# Side chain by side chain: an antibody against a GntR-type domain

The target is a protein from Pseudomonadota with a GntR-type helix-turn-helix domain, a fold common in bacterial transcription regulators. The site is mostly loops and short strands, plus a small piece of helix.

The target sequence, possibly just one domain of the protein: MRNPQHALKIDIDRRQTLPIYLQICERFKAAIRAKHLKPGDRVPALRALATQLNTARGTVETAYDILVDEGYLQMRGAAGTFVSSSLPASVLNLAAPRVRECADVPRAEPALT

The starting antibody Fv: VH: EVQLVESGGGLVQPGGSLRLSCAASEFIDGPQRSSWVRQAPGKGLEWVSVIWDDGETYYADSVKGRFTISRDNSKNTLYLQMNSLRAEDTGVYYCARWVRIDKEYWGQGTLVTVSS VL: DIQMTQSPSSLSASVGDRVTITCQASQDISDFLNWYQQKPGKAPKLLIFDATSLNTGVPSRFSASGSGTDFTFTISSLQPEDIATYYCHQFDSYPLTFGQGTRLEIK

Computed backbone of the complex, before any changes:
Amino acid sequence: MRNPQHALKIDIDRRQTLPIYLQICERFKAAIRAKHLKPGDRVPALRALATQLNTARGTVETAYDILVDEGYLQMRGAAGTFVSSSLPASVLNLAAPRVRECADVPRAEPALT
Amino acid sequence: EVQLVESGGGLVQPGGSLRLSCAASEFIDGPQRSSWVRQAPGKGLEWVSVIWDDGETYYADSVKGRFTISRDNSKNTLYLQMNSLRAEDTGVYYCARWVRIDKEYWGQGTLVTVSS
Amino acid sequence: DIQMTQSPSSLSASVGDRVTITCQASQDISDFLNWYQQKPGKAPKLLIFDATSLNTGVPSRFSASGSGTDFTFTISSLQPEDIATYYCHQFDSYPLTFGQGTRLEIK
């Protein structure tokens, strides 16, 4: 039986102003930082997670696309989606958020595709 | 260590049916992709079917419409319902579960023989 | 469908030899390819995942390279326990496919 205090559930709070897809992103990042999701672990299929969270598949897809673009997840063809084997340096650095890491900063390529 | 055990193989006549089961020795946490792979005597490996954690299924063309993959999560068991069996379906059927990019669990296989 | 063509179909080599097996995909599959070892009467064992990555517990004499359509699997110094059939397997798209296998024997 799994101990909930040692694993982070993916959950969302609809009362927050933060969009649901960004909440999903943060939950995955937190789980990876806490080592509850490890490099090489499989993550749920889009429809499975959307059903679990009672949200649209497109919302989960947007979150996964961002996580892939930022190097947290990798899509491996018909094998599915996994936690990246090469996590970005920012995952290893738990320092307070920097201004240039906020979503408002113009980046060359937001990774919706 | 997780062990997968297939069962339900045997001798069956063409046109008959069999149901294969694959039980895991302990609960496997996390999303899984579960599959059946078969091997005819003296031949290579052939992918048969896969079921995803959301219930989506895919089949090889050679078995589509005749075989049905399913899963009972409460029993930690994977199934393959095989109908309208043919001689070319003869072989060892392996189940496999894939939870990590570098980790696969395989059973030891169950023999299906389709012969008049 | 993606066809996976292995060469050679069988191979006989001496202990200590370098062994090379190739696998060609009929279309670009990126690095979505695994290599398996199967000994008689046993289930396949994953040796190399994602075309080049050596799995945990697999001896360092095993290696692999390639991406796209051309893939190579190498045993740098053949050992008696390496007698097996080796398969490449693509997981880029359905239907999933294996190469036909390469049966490796000791001379």

Every structure and binding effect here is computed rather than measured. Numbering is sequential along each chain, with binder residues marked VH or VL. Each trial builds on the running best, initially the starting Fv.

## 1. VL D92K

Does the VL D92K variant show enhanced predicted affinity over the starting design? Yes, enhanced, and it becomes the running best.

Before and after, this CDR-L3 position hydrogen-bonds to target A78, backbone to backbone. VH D54 gains a backbone hydrogen bond to target R47, while VL F91 loses contact with target R76. These changes don't clearly explain the gain.

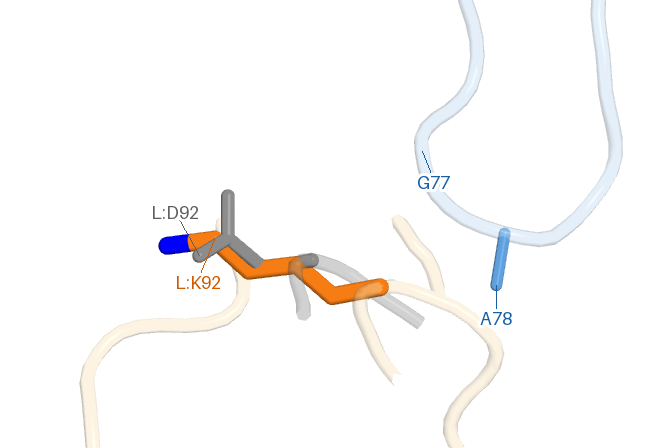
VL D92K near target G77 and A78, with the old side chain gray, the new one orange and target residues blue. The close-ups each come from a single predicted structure, whose polar contacts are dashed; the text follows the consensus of the predictions, so the two can differ.

## 2. VH R100G

What does VH R100G do to predicted affinity? Lowers it sharply.

This CDR-H3 arginine forms a salt bridge with target D41, rests against G40 and hydrogen-bonds to the backbone of P39. Glycine has no side chain to do that work and probably loosens the loop. The variant yields no reliable binding pose.

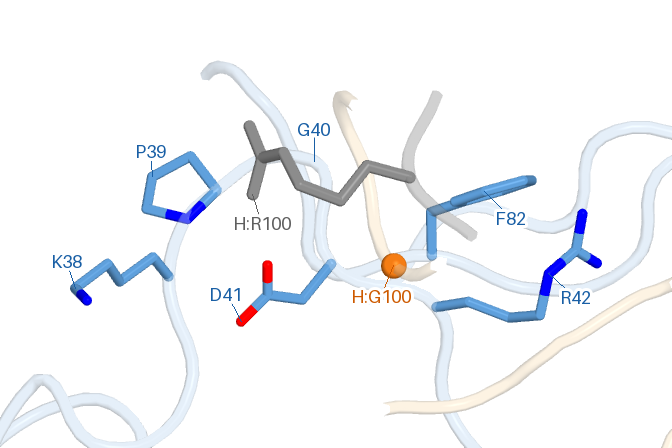
VH R100G, laid onto the earlier pose, near target P39, G40 and D41.

## 3. VH R100Y

Does VH R100Y push predicted affinity up or down? Down, a long way.

Tyrosine offers bulk and a hydroxyl, but no positive charge for target D41. Again the binder cannot be placed with confidence, suggesting that size cannot substitute for arginine's chemistry.

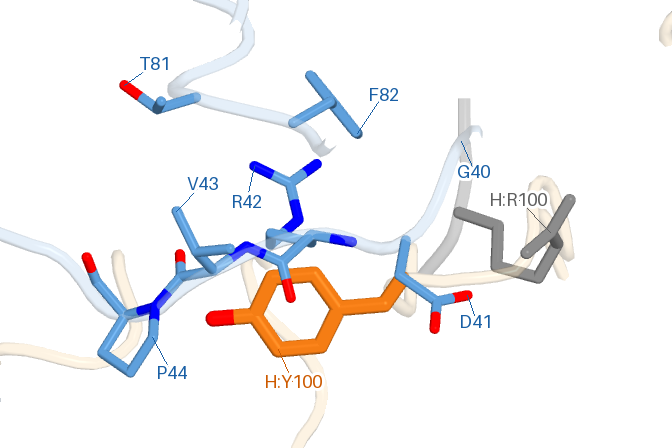
VH R100Y, laid onto the earlier pose, near target G40, D41 and R42.

## 4. VH R33I

Is the VH R33I variant predicted to bind more tightly? Yes, much more tightly, and it is carried forward.

The CDR-H1 arginine hydrogen-bonds to the backbone of target A78 but sits close to target R42, another positive charge. Isoleucine gives up that bond and nestles against R42. Relief from repulsion probably outweighs the lost bond.

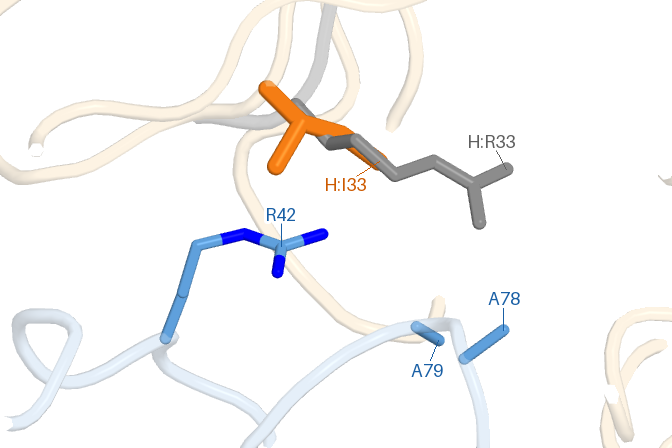
VH R33I beside target R42, A78 and A79.

## 5. VH F27V + VH R100S + VL F91I

What does VH F27V + VH R100S + VL F91I do to modelled affinity? Lowers it greatly.

In CDR-H1, VH V27 loses phenylalanine's contact with target R2. VH S100 only grazes the loop that arginine held, while VL I91 preserves the CDR-L3 contacts with target A78 and A79. The missing arginine is a likely cause, though this combination cannot isolate it.

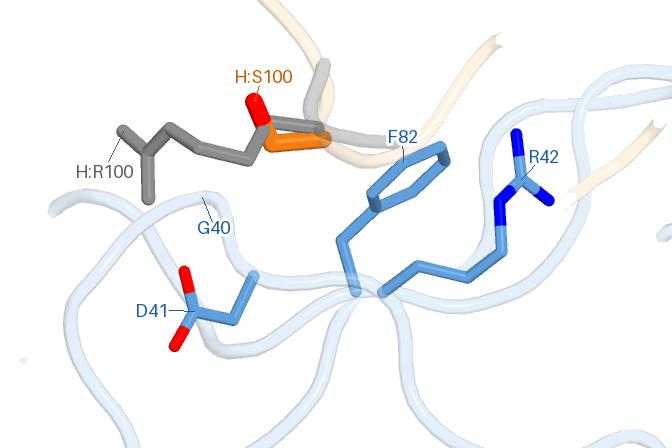
VH R100S near target G40, D41, R42 and F82, with the old binder laid onto the new pose.

## 6. VH W52L

Which way does VH W52L move predicted affinity? Neither direction, it seems.

The CDR-H2 tryptophan lies against target A45, A78, A79 and G80, while the smaller leucine makes no consistent contact. The contacts don't explain why this costs so little. The running best keeps tryptophan.

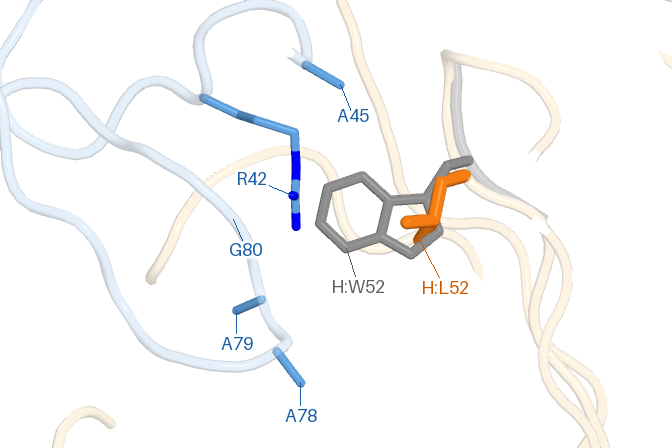
VH W52L near target A45, A78, A79 and G80.

## 7. VL Y94K

Does VL Y94K enhance predicted affinity? No, it is comparable, so tyrosine stays.

In CDR-L3, tyrosine touches target A78 and hydrogen-bonds to its backbone; lysine merely brushes it. VH W52 picks up a bond to that backbone but leaves target A79 and G80, and CDR-H1 gains contacts with target Q5 and H6. These changes may offset one another.

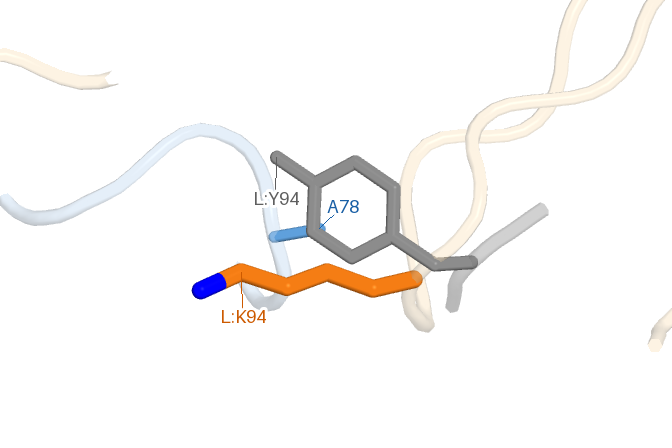
VL Y94K beside target A78.

## 8. VL D50R

What does VL D50R do to computed affinity? Lowers it steeply.

This CDR-L2 aspartate forms a salt bridge with target R76. Arginine presumably turns that attraction into repulsion, and no dependable pose emerges.

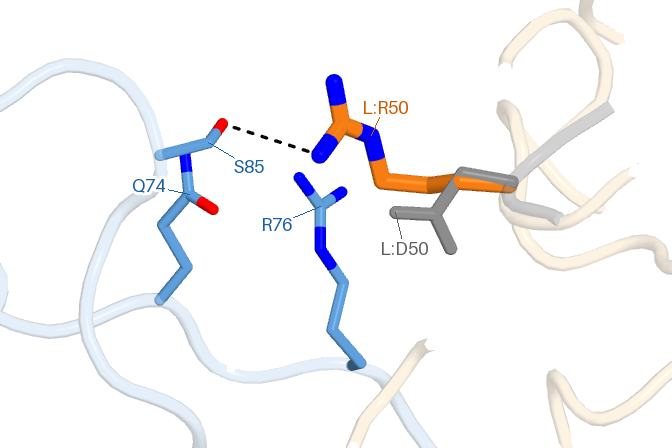
VL D50R near target Q74, R76 and S85.

## 9. VH R100T

Does VH R100T send predicted affinity up or down? Far down.

Threonine still touches target D41, but the salt bridge and the hydrogen bond to target P39 are gone. VH V99 gains a backbone hydrogen bond to target R42, apparently too little to replace a long, positively charged side chain.

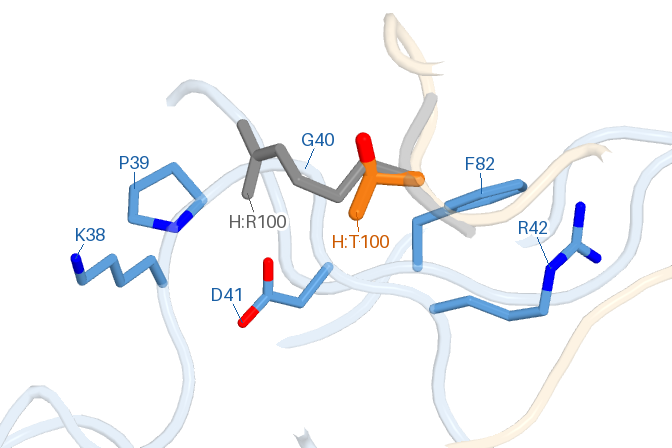
VH R100T near target P39, G40, D41 and R42.

## 10. VH D54I

Does the VH D54I variant have higher predicted affinity? No, diminished.

The CDR-H2 aspartate touches target A45, R47 and A48 and forms a salt bridge with R47. Isoleucine retains only A48, and neighboring VH D53 loses its bond to the target A45 backbone. A hydrophobic side chain seems a poor partner for this charged spot.

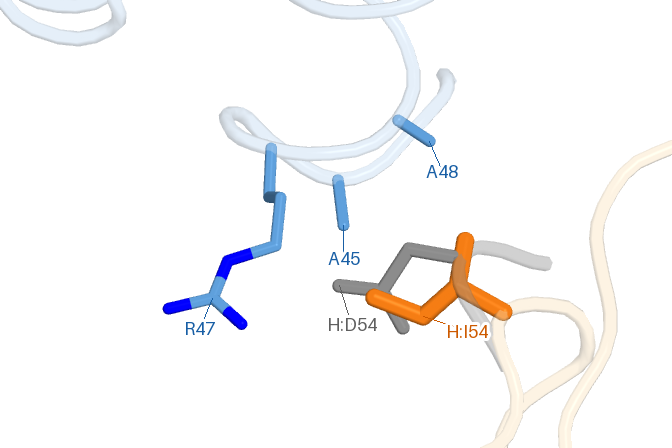
VH D54I beside target A45, R47 and A48.

## 11. VH S34E + VH W98A + VL F91T

What does VH S34E + VH W98A + VL F91T do to predicted affinity? Raises it, and all three join the running best.

VH position 34, in CDR-H1, has no lasting target contact either way. VH A98 in CDR-H3 and VL T91 keep their backbone hydrogen bonds, to target R42 and A78 respectively, while shedding the aromatic contacts with target A79. VH I101 and VL D50 now press against target R76, though VH R97 comes near the like-charged target R2. Smaller side chains may let the loops settle closer, but no single replacement can take the credit.

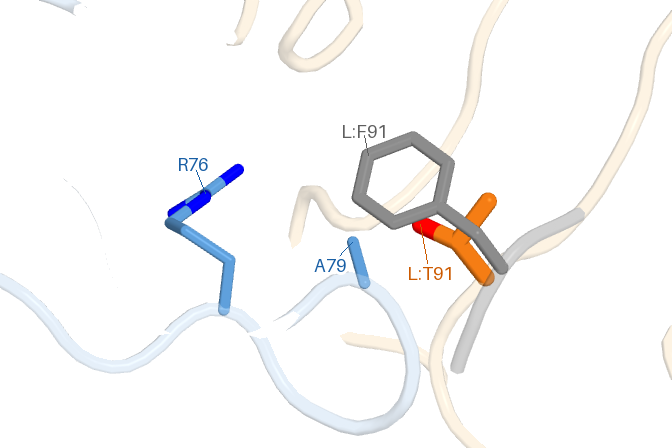
VL F91T near target R76 and A79.

## 12. VH I33L

Does VH I33L tip modelled affinity up or down? Neither, it seems, and isoleucine stays.

Leucine touches target A79 instead of R42. Both side chains are uncharged, which fits the idea that avoiding repulsion matters more here than the exact packing partner.

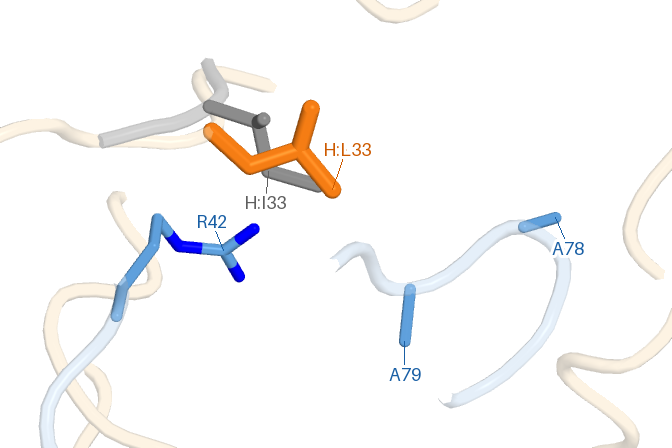
VH I33L near target R42, A78 and A79.

## 13. VH D29F + VL D31E + VL T91F

Does VH D29F + VL D31E + VL T91F improve predicted affinity? No, it weakens it.

VH position 29, in CDR-H1, only skims the target's N-terminal segment with either side chain. In CDR-L1, VL E31 loses aspartate's salt bridge and backbone hydrogen bond to target R76, despite keeping the charge. VL F91 touches target R76 and A79, while VL D50 loses its close packing with R76. A disturbed grip on R76 is plausible, but the blame cannot be apportioned.

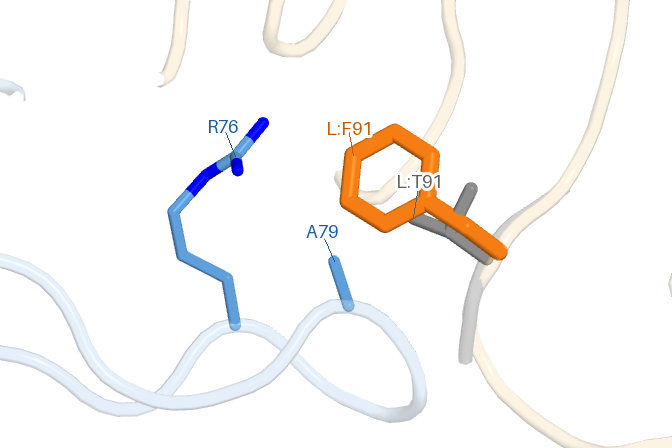
VL T91F near target R76 and A79.

## 14. VH F27L

What does VH F27L do to predicted affinity? Nothing meaningful; it holds steady.

Leucine drops phenylalanine's contact with target R2, suggesting that this contact contributes little. The running best is unchanged.

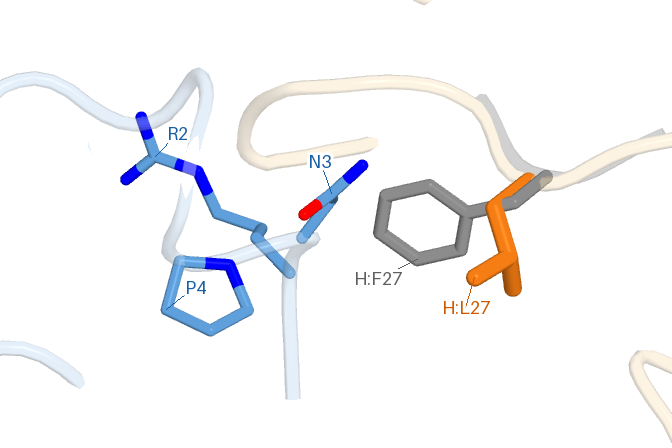
VH F27L near target R2, N3 and P4.

## 15. VH F27Y + VH R100L + VL Y94F

Where does VH F27Y + VH R100L + VL Y94F take computed affinity? Down, by a wide margin.

VH Y27 loses target R2, and VL F94 touches target A78 but lacks the hydroxyl to bond with it. VH L100 contacts target R2, P4 and D41 without arginine's polar bonds. A new salt bridge from VH D102 to target R2 brings no rescue. Since replacements at VH 27 and VL 94 were tolerated alone, position 100 is the main suspect.

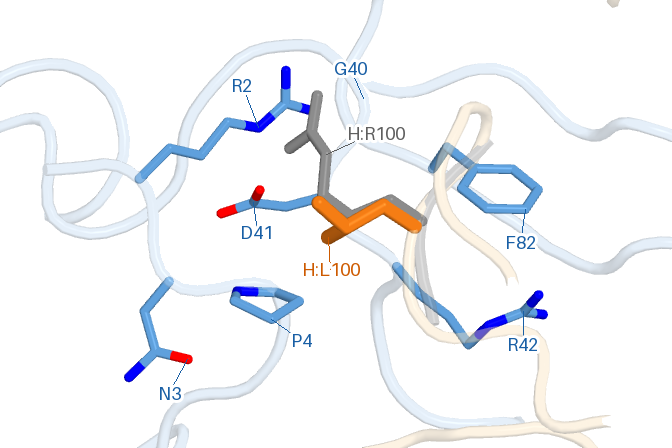
VH R100L near target R2, P4, G40 and D41.

## 16. VH D54W

Is predicted affinity enhanced in the VH D54W variant? No, greatly diminished.

Tryptophan touches target R47 and A48 but loses the salt bridge and backbone hydrogen bond to R47. As with isoleucine, VH D53 also lets go of target A45. Missing charge probably hurts both variants, and bulk may add to the cost here.

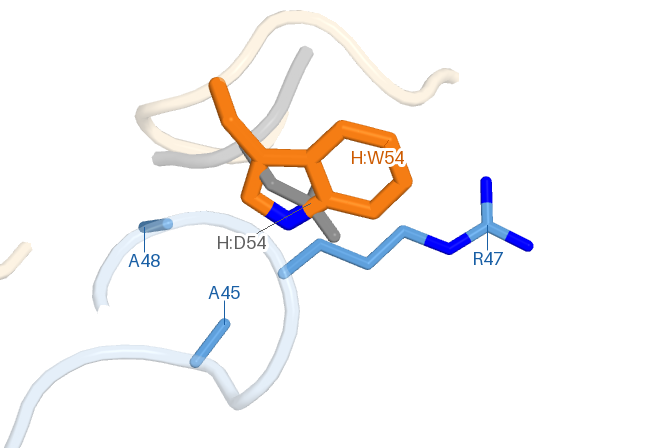
VH D54W beside target A45, R47 and A48.

## 17. VH F27E + VH E56W + VH V99Y

What does VH F27E + VH E56W + VH V99Y do to expected affinity? Lowers it severely.

The pose shifts. VH E27 loses target R2, while VH Y99 in CDR-H3 gains a backbone bond to target R42. In CDR-H2, VH W56 trades a salt bridge with target R47 for simple contact, and VH D54 loses its bridge too. Leaving R47 without these acidic partners may be the cause, though the replacements' effects are entangled.

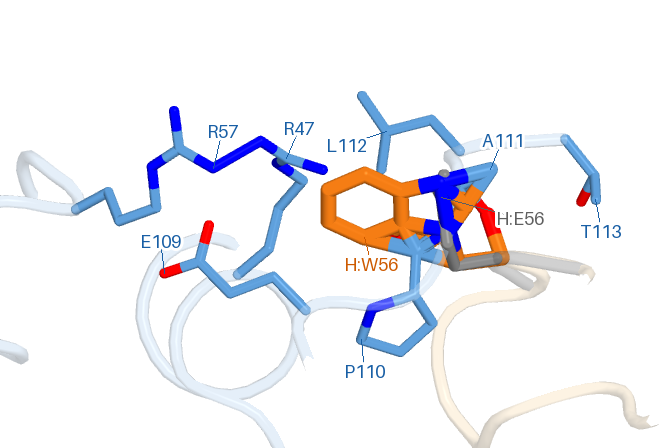
VH E56W with target R47, R57 and E109 to T113, the old binder laid onto the new pose.

## 18. VH I33R

Does VH I33R push predicted affinity up or down? Down.

Arginine regains its bond to the target A78 backbone, along with its proximity to target R42. VL T91 adds a backbone bond to target A79, and VH W52 loses target A45. The result supports the repulsion inferred in trial 4.

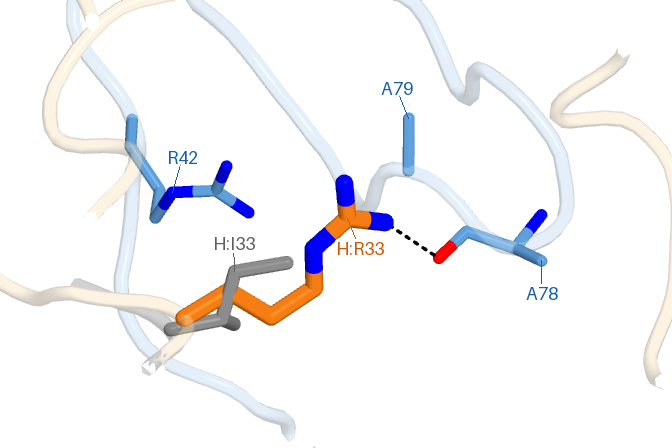
VH I33R beside target R42, A78 and A79.

## What this target wants from a binder

The overall best is the design from trial 11, carrying VH R33I + S34E + W98A and VL F91T + D92K. Its modelled interface is confident, and its predicted binding is far better than the starting design's.

Its sequence: VH: EVQLVESGGGLVQPGGSLRLSCAASEFIDGPQIESWVRQAPGKGLEWVSVIWDDGETYYADSVKGRFTISRDNSKNTLYLQMNSLRAEDTGVYYCARAVRIDKEYWGQGTLVTVSS VL: DIQMTQSPSSLSASVGDRVTITCQASQDISDFLNWYQQKPGKAPKLLIFDATSLNTGVPSRFSASGSGTDFTFTISSLQPEDIATYYCHQTKSYPLTFGQGTRLEIK

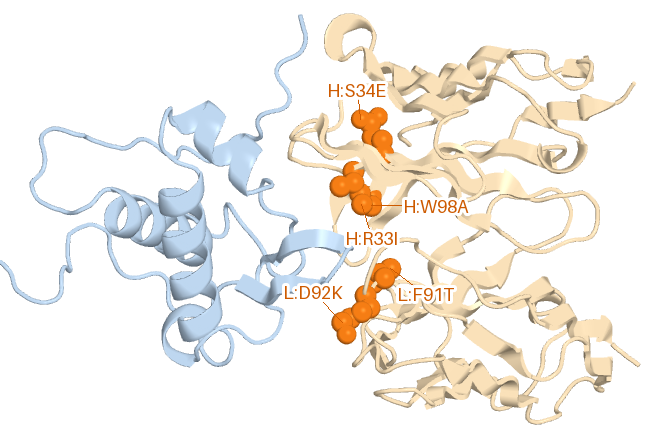
The final complex, target pale blue and binder pale orange, with side chains that differ from the start as orange spheres.

Above all, the predictions favor matching charges. VH 100 wants arginine, reaching target D41 and the P39 backbone; every variant without it fares far worse. Target R47 wants acidic partners, clearly at VH D54 and probably at VH E56. Target R76 wants VL D50, and perhaps specifically aspartate at VL 31. Beside target R42, VH 33 does well with isoleucine or leucine.

Backbone hydrogen bonds complete the modelled interface, from VH 98 and 101 to target R42 and G40, and from VL 91 and 92 to target A78. Small side chains at VH 98 and VL 91 are favored, though only as part of a combination. VH 27, VH 52 and VL 94 each tolerate a replacement.

The predictions argue against placing arginine next to the target's arginines, or exchanging a salt bridge for hydrophobic bulk.